Side-chain preferences of a minibinder against a phosphate ABC transporter substrate-binding protein

A phenylalanine on one of the target's helices was the most distinctive residue of the site, a large apolar ring on a surface shared with a tyrosine, glutamines and several arginines. The target was a phosphate ABC transporter substrate-binding protein from Alteromonadales, and the binder was a 65-residue miniprotein that met it with two helices. Everything said here about structures and binding outcomes was computed rather than measured.

Target sequence: MNRYLYLLILCFLGPVKTAMANDALIIVANTPDASIQLTRQQVRNLFMGGALSYDLNAVALPPENHTRVLFNTKVVGLTESRIQSYWAQMRFTGRKKAPKEINNEQQVLEYLKTHQGSIGYLPAGMPLPDELTVVYQIN

Starting binder sequence: PSEEEEKQEDLAFFRNMHAEIKELGTKKLKKMKEAGVSEEEYRRAALFNAKNLADILEIIREMKQ

In the starting model, the binder's first helix ran from target Arg40 and Arg44, past Tyr86, to Phe92. Its second helix returned from target Phe92, past Gln89, to Leu78 and Arg82. Each design was made from, and compared with, the best design so far, called the parent.

1. Relative to the parent, swapping glutamate 9 to aspartate, phenylalanine 13 to valine and asparagine 52 to tyrosine was predicted to give far worse binding. Binder Glu9 had rested against target Gln41, Phe13 had covered target Arg44 and Met48, and Asn52 had hydrogen-bonded to target Gln89. The variant could not be placed reliably, leaving the responsible swap unknown.

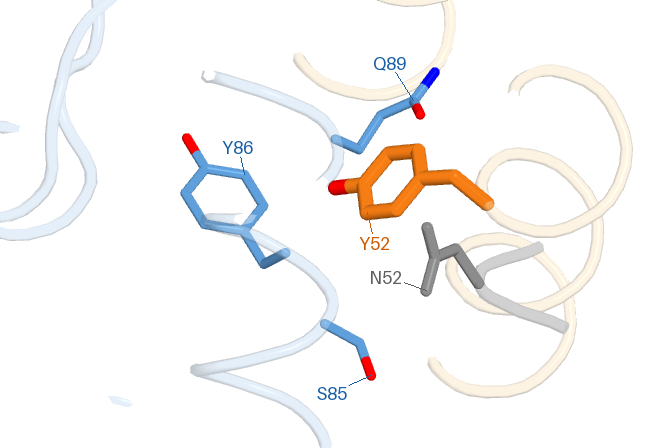
Asparagine 52 to tyrosine near target Ser85, Tyr86 and Gln89, with the old side chain gray, the new one orange and target residues blue. Each close-up shows one of several predicted models, with close polar atoms joined by dashes; the discussion ignores those that don't recur across predictions.

2. The modelled interaction between the target and the variant with glutamate 20 to arginine, methionine 32 to tryptophan and phenylalanine 48 to tyrosine suffered greatly. Binder Met32 and Phe48 had lain against target Phe92, while Glu20 had grazed target Arg95. Crowding and charge repulsion were plausible causes, but there was no dependable complex to inspect.

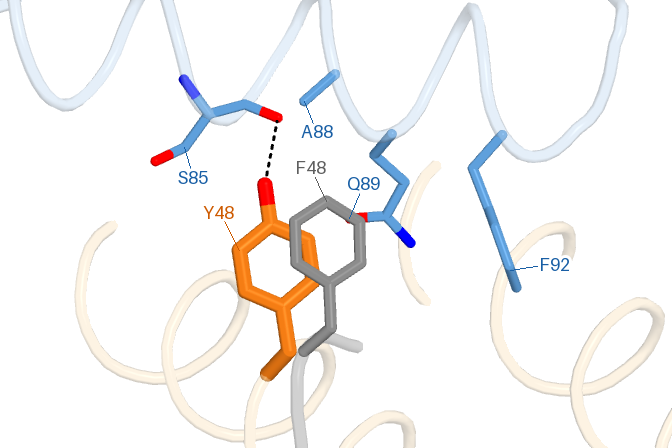
Phenylalanine 48 to tyrosine near target Ala88, Gln89 and Phe92.

3. Applied to this binder, isoleucine 60 to leucine was predicted to be roughly neutral. Neither side chain kept a lasting contact with the target, which probably explained the indifference. A salt bridge appeared between binder Glu6 and target Arg40, but the parent was retained.

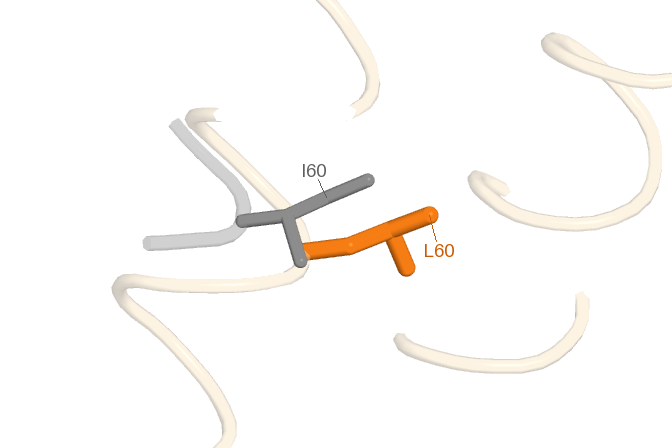
Isoleucine 60 to leucine, with no target residue near enough to draw.

4. Following methionine 17 to glycine, leucine 24 to glutamine and methionine 32 to isoleucine, the complex was predicted to be less stable. Binder Met17 had touched target Tyr86, Leu24 had met target Met90, Thr93 and Arg95, and Met32 had reached target Phe92. The new arrangement was uncertain, though lost apolar surface and a helix-loosening glycine may have contributed.

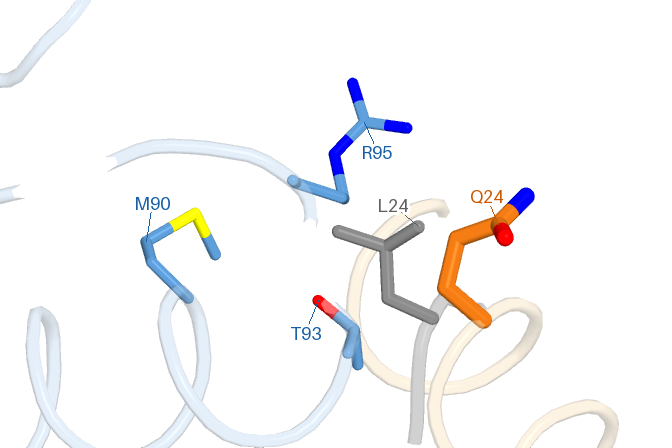
Leucine 24 to glutamine beside target Met90, Thr93 and Arg95.

5. For predicted binding, phenylalanine 14 to methionine, lysine 28 to serine and aspartate 55 to threonine were together very harmful. Binder Phe14 had leaned on target Leu78 and Lys28 on target Phe92, while Asp55 had only skimmed target Ser85. Without a trustworthy model of the variant, the loss could not be traced.

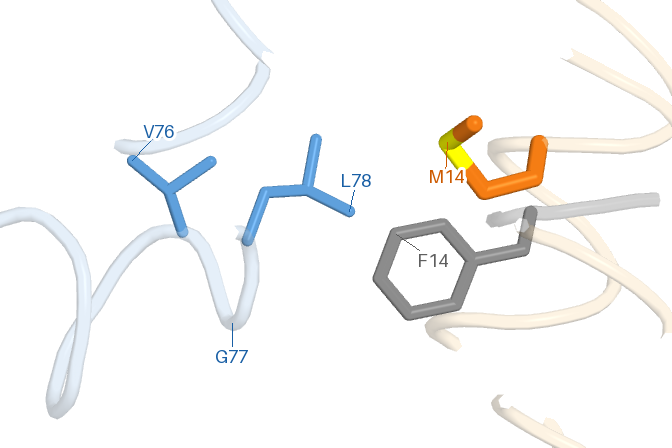
Phenylalanine 14 to methionine beside target Val76, Gly77 and Leu78.

6. With isoleucine 59 swapped to valine, binding was expected to be greatly improved. Valine, smaller by one carbon, kept the packing against target Leu78 and Arg82. Elsewhere, binder Glu6 gained a salt bridge to target Arg40, and Glu20 a hydrogen bond to target Tyr86. The smaller side chain may have let the helices settle more favorably across the site. This design became the parent.

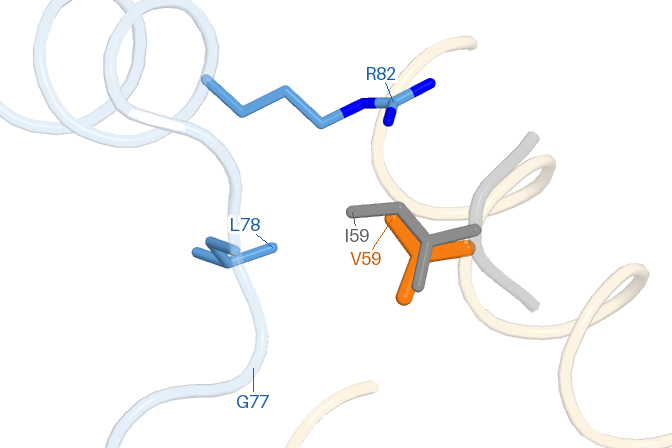
Isoleucine 59 to valine beside target Gly77, Leu78 and Arg82.

7. Relative to the new parent, phenylalanine 48 to alanine was predicted to bind far worse. The ring had fitted against target Ala88, Gln89 and Phe92, whereas alanine held no persistent contact. Made alone, the swap suggested that this parent depended heavily on aromatic packing along that target helix.

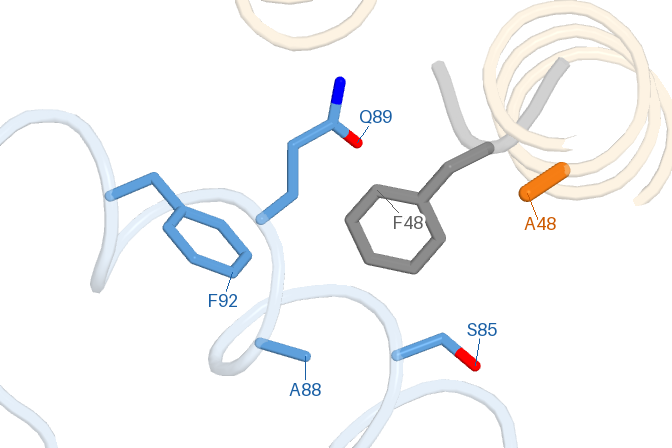
Phenylalanine 48 to alanine opposite target Ala88, Gln89 and Phe92.

8. With aspartate 10 to threonine, glutamate 20 to glutamine and alanine 45 to valine, the computed interaction suffered severely. Binder position 10 traded salt bridges with target Arg40 and Arg44 for a hydrogen bond to Arg44. Position 20 lost its salt bridge to target Lys96 and its hydrogen bond to Tyr86. Binder Val45 still met target Phe92, but Met32 no longer did. Removing acids from a basic surface was a likely cost, though not isolated.

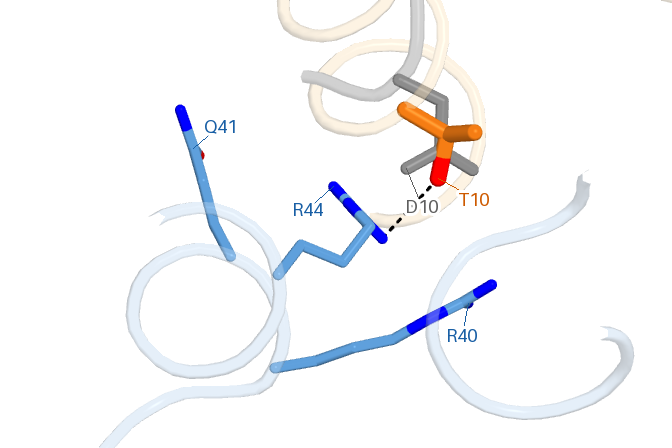
Aspartate 10 to threonine near target Arg40, Gln41 and Arg44.

9. Applied together, glutamate 9 to tryptophan, phenylalanine 13 to threonine and aspartate 55 to glutamine were predicted to be about neutral. Binder Trp9 lay on target Gln41 without the former hydrogen bond, and Thr13 gave up target Met48 but hydrogen-bonded to Arg44. Binder Gln55 reached target Arg82 and Ser85, where aspartate had made little contact. Gains may have offset losses, and the parent stayed.

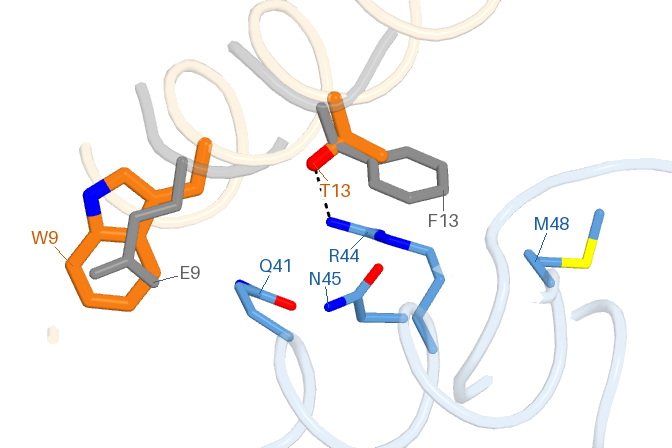
Phenylalanine 13 to threonine and glutamate 9 to tryptophan near target Gln41, Arg44 and Met48.

10. Following aspartate 10 to glutamate, alanine 45 to lysine and phenylalanine 48 to glutamate, the modelled complex was far less stable. Binder Glu10 preserved the salt bridges to target Arg40 and Arg44, and Lys45 remained against target Phe92, but Glu48 disengaged. Given design 7, the missing ring was the likeliest cause, a carboxylate being ill suited to that largely apolar patch.

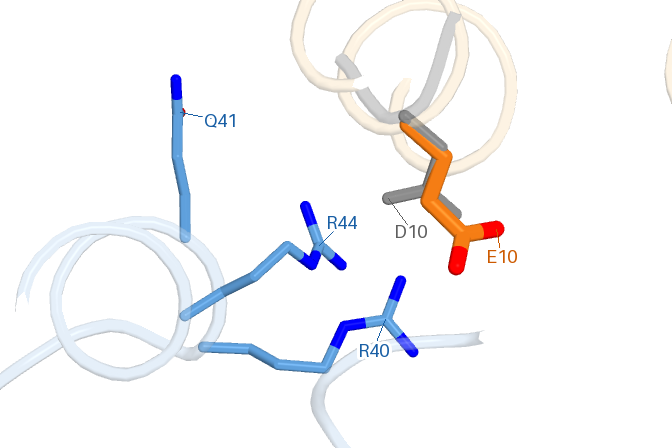
Aspartate 10 to glutamate near target Arg40, Gln41 and Arg44.

11. For computed binding, phenylalanine 13 to aspartate, asparagine 52 to glutamine and valine 59 to tyrosine were strongly harmful. Binder Asp13 formed a salt bridge with target Arg44 but left Met48, and Gln52 touched target Gln89 without the earlier hydrogen bond. Binder Tyr59 added a hydrogen bond to the backbone of target Gly77, yet its bulk may have been unwelcome where valine had outperformed isoleucine.

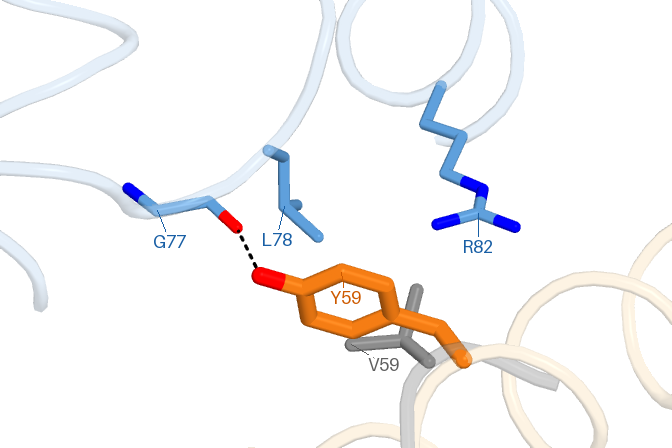
Valine 59 to tyrosine beside target Gly77, Leu78 and Arg82.

12. With phenylalanine 14 to arginine, methionine 17 to leucine and isoleucine 56 to arginine, binding was expected to be badly compromised. The original binder residues had gathered around target Leu78, Ile56 only marginally. No reliable binding mode emerged, but positive charges would plausibly fit poorly beside a leucine on an arginine-rich surface.

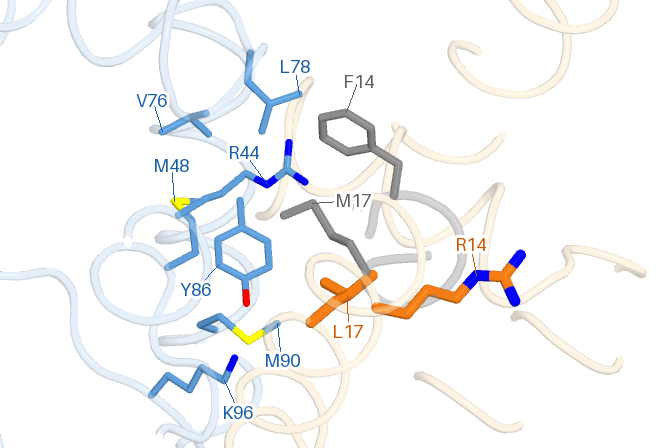
Phenylalanine 14 to arginine and methionine 17 to leucine, laid onto the parent's pose near target Met48, Leu78 and Tyr86.

13. Relative to the parent, phenylalanine 13 to methionine, methionine 17 to glutamine and leucine 24 to phenylalanine gave far weaker predicted binding. The three positions lost touch with target Met48, Leu78 and Met90, respectively, and binder Ile21 left target Tyr86. A new salt bridge from binder Glu20 to target Arg95 apparently could not make up for the thinner hydrophobic packing.

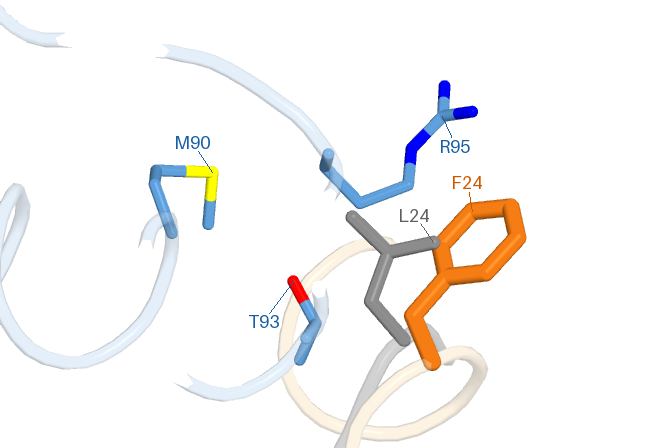
Leucine 24 to phenylalanine beside target Met90, Thr93 and Arg95.

14. The modelled interaction between the target and the phenylalanine 13 to isoleucine variant suffered heavily. Isoleucine met target Gln41 instead of Arg44 and Met48. Binder Met17 also left target Leu78, and Glu20 lost target Tyr86 and Lys96, although contacts formed around target Gln89, Met90 and Phe92. A flat ring probably spanned the arginine and methionine better than a short, branched hydrocarbon could.

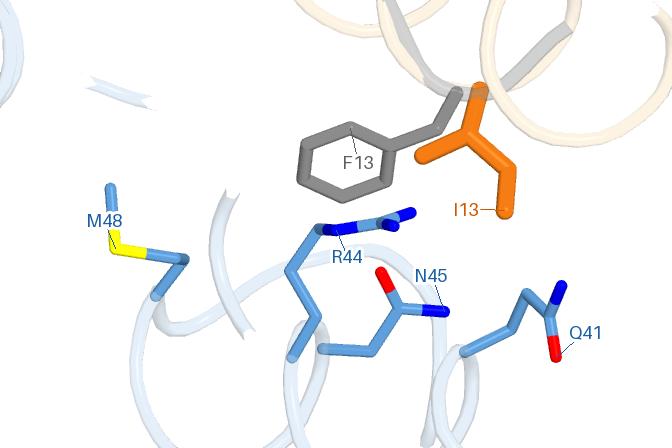
Phenylalanine 13 to isoleucine near target Gln41, Arg44 and Met48.

15. Applied together, phenylalanine 14 to glycine, isoleucine 21 to serine and leucine 24 to tyrosine were predicted to be beneficial. Binder Gly14 gave up target Gly77 and Leu78, while Tyr24 kept target Thr93 and Arg95 but not Met90. Binder Ser21 replaced packing on target Tyr86 and Gln89 with a backbone hydrogen bond to Gln89. Elsewhere, binder Leu29 reached target Phe92 and Asp55 formed a salt bridge with target Arg82, so a reseating may have outweighed the losses. All three swaps were carried forward.

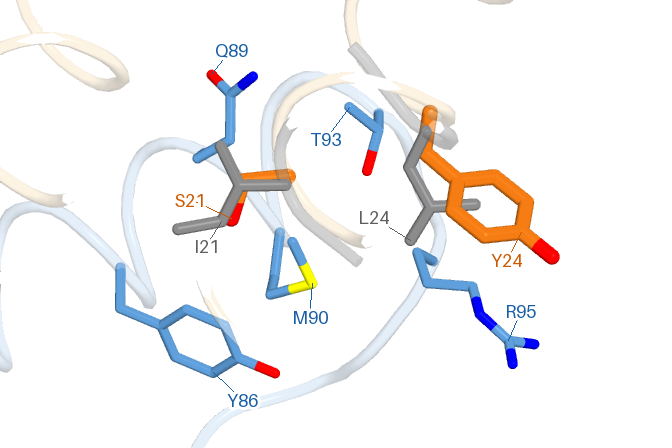
Leucine 24 to tyrosine and isoleucine 21 to serine near target Tyr86, Gln89, Thr93 and Arg95.

16. Following glutamate 9 to leucine, tyrosine 24 to leucine and phenylalanine 48 to alanine, the complex was predicted to be much less stable. Binder Glu9 had hydrogen-bonded to target Gln41, Tyr24 had covered target Thr93 and Arg95, and Phe48 had met target Ala88 and Phe92. The variant's placement was unresolved, but design 7 made the alanine the leading suspect.

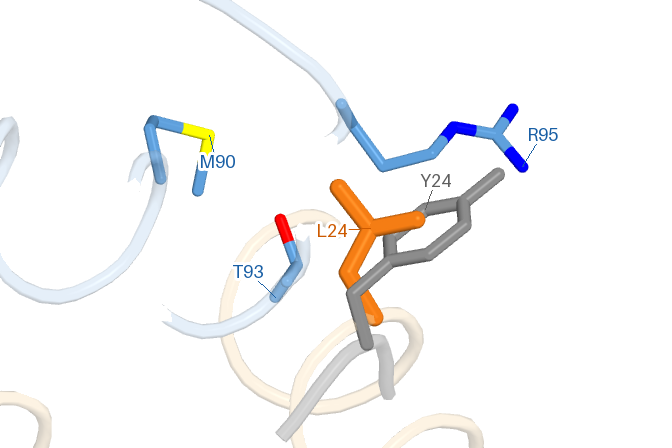
Tyrosine 24 to leucine beside target Met90, Thr93 and Arg95.

17. For predicted binding, glycine 14 to phenylalanine, phenylalanine 48 to alanine and asparagine 52 to phenylalanine were together of little consequence. Binder Ala48 again fell short of the target, but Phe14 regained target Leu78. Binder Phe52 exchanged a hydrogen bond to target Gln89 for packing across Ser85, Tyr86 and Gln89. The added rings probably compensated for the one removed, and the parent was kept.

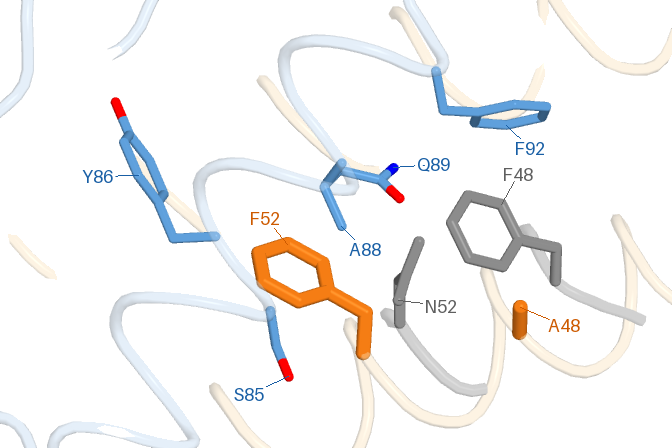
Asparagine 52 to phenylalanine and phenylalanine 48 to alanine opposite target Ser85, Tyr86, Gln89 and Phe92.

18. With serine 21 swapped to alanine, binding was expected to be essentially untouched. The backbone hydrogen bond to target Gln89 survived, suggesting that the hydroxyl was dispensable in this parent. Some contacts with target Arg40, Gln41 and Arg82 lapsed without evident cost, and serine was retained.

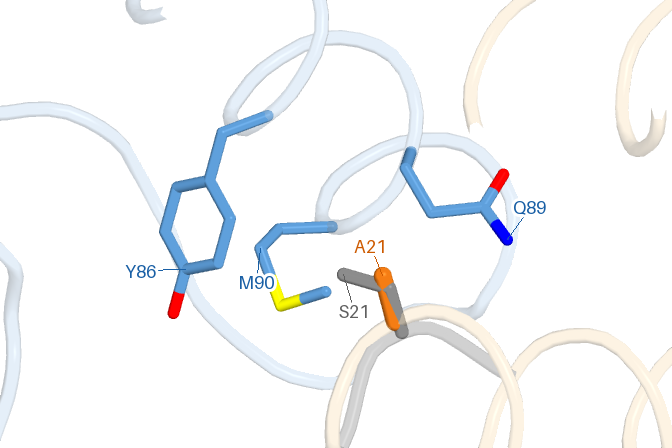
Serine 21 to alanine near target Tyr86, Gln89 and Met90.

19. Relative to the parent, glycine 14 to phenylalanine, tyrosine 24 to leucine and asparagine 52 to phenylalanine gave better predicted binding. Binder Phe14 recovered target Leu78, Leu24 held target Thr93 and Arg95 as tyrosine had, and Phe52 spread over target Ser85, Tyr86 and Gln89. Binder Ser21 also gained a hydrogen bond to target Arg95. Unlike design 17, this one kept binder Phe48, so the neighboring rings probably contributed together, although position 24 also differed. The swaps were kept.

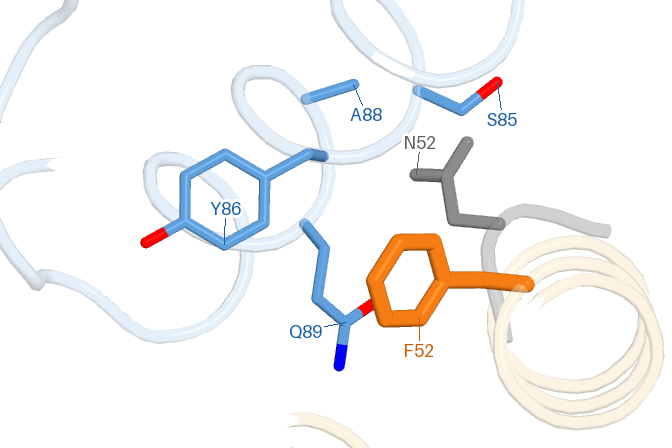
Asparagine 52 to phenylalanine opposite target Ser85, Tyr86, Ala88 and Gln89.

Design 19 was the best overall, with a confidently modelled interface and far better predicted binding than the start. Its net changes were isoleucine 21 to serine, asparagine 52 to phenylalanine and isoleucine 59 to valine.

Final binder sequence: PSEEEEKQEDLAFFRNMHAESKELGTKKLKKMKEAGVSEEEYRRAALFNAKFLADILEVIREMKQ

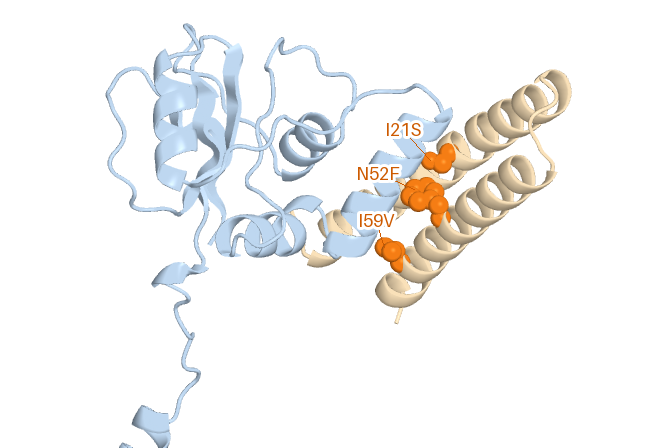
The whole final complex, with the target pale blue, the binder pale orange and side chains that differ from the start as orange spheres.

The predictions favored aromatic packing along the target helix from Ser85 to Phe92. Binder Phe48 had the clearest support there, best accompanied by Phe52, while binder Lys28, Leu29, Met32, Ala45 and Asn49 surrounded target Phe92. Phenylalanine also suited binder position 13, against target Arg44 and Met48, although threonine was tolerated alongside other swaps. Modest size was favored at binder position 59, where valine met target Leu78 and Arg82, and serine or alanine served at position 21. The best design also placed Phe14, Met17 and Leu24 against target Leu78, Tyr86 and Thr93, respectively, though positions 14 and 24 allowed alternatives.

Around this core, the predictions favored acids facing the target's arginines: binder Glu6 and Asp10 toward target Arg40 and Arg44, Glu20 toward target Arg95, and Glu62 toward target Arg82, although none was tested alone. They argued against removing the ring at binder position 48 without compensation, and against isoleucine at 13 or 59. Less certainly, since the swaps came in groups, they disfavored tyrosine at 59, neutral residues at both 10 and 20, and arginines beside target Leu78.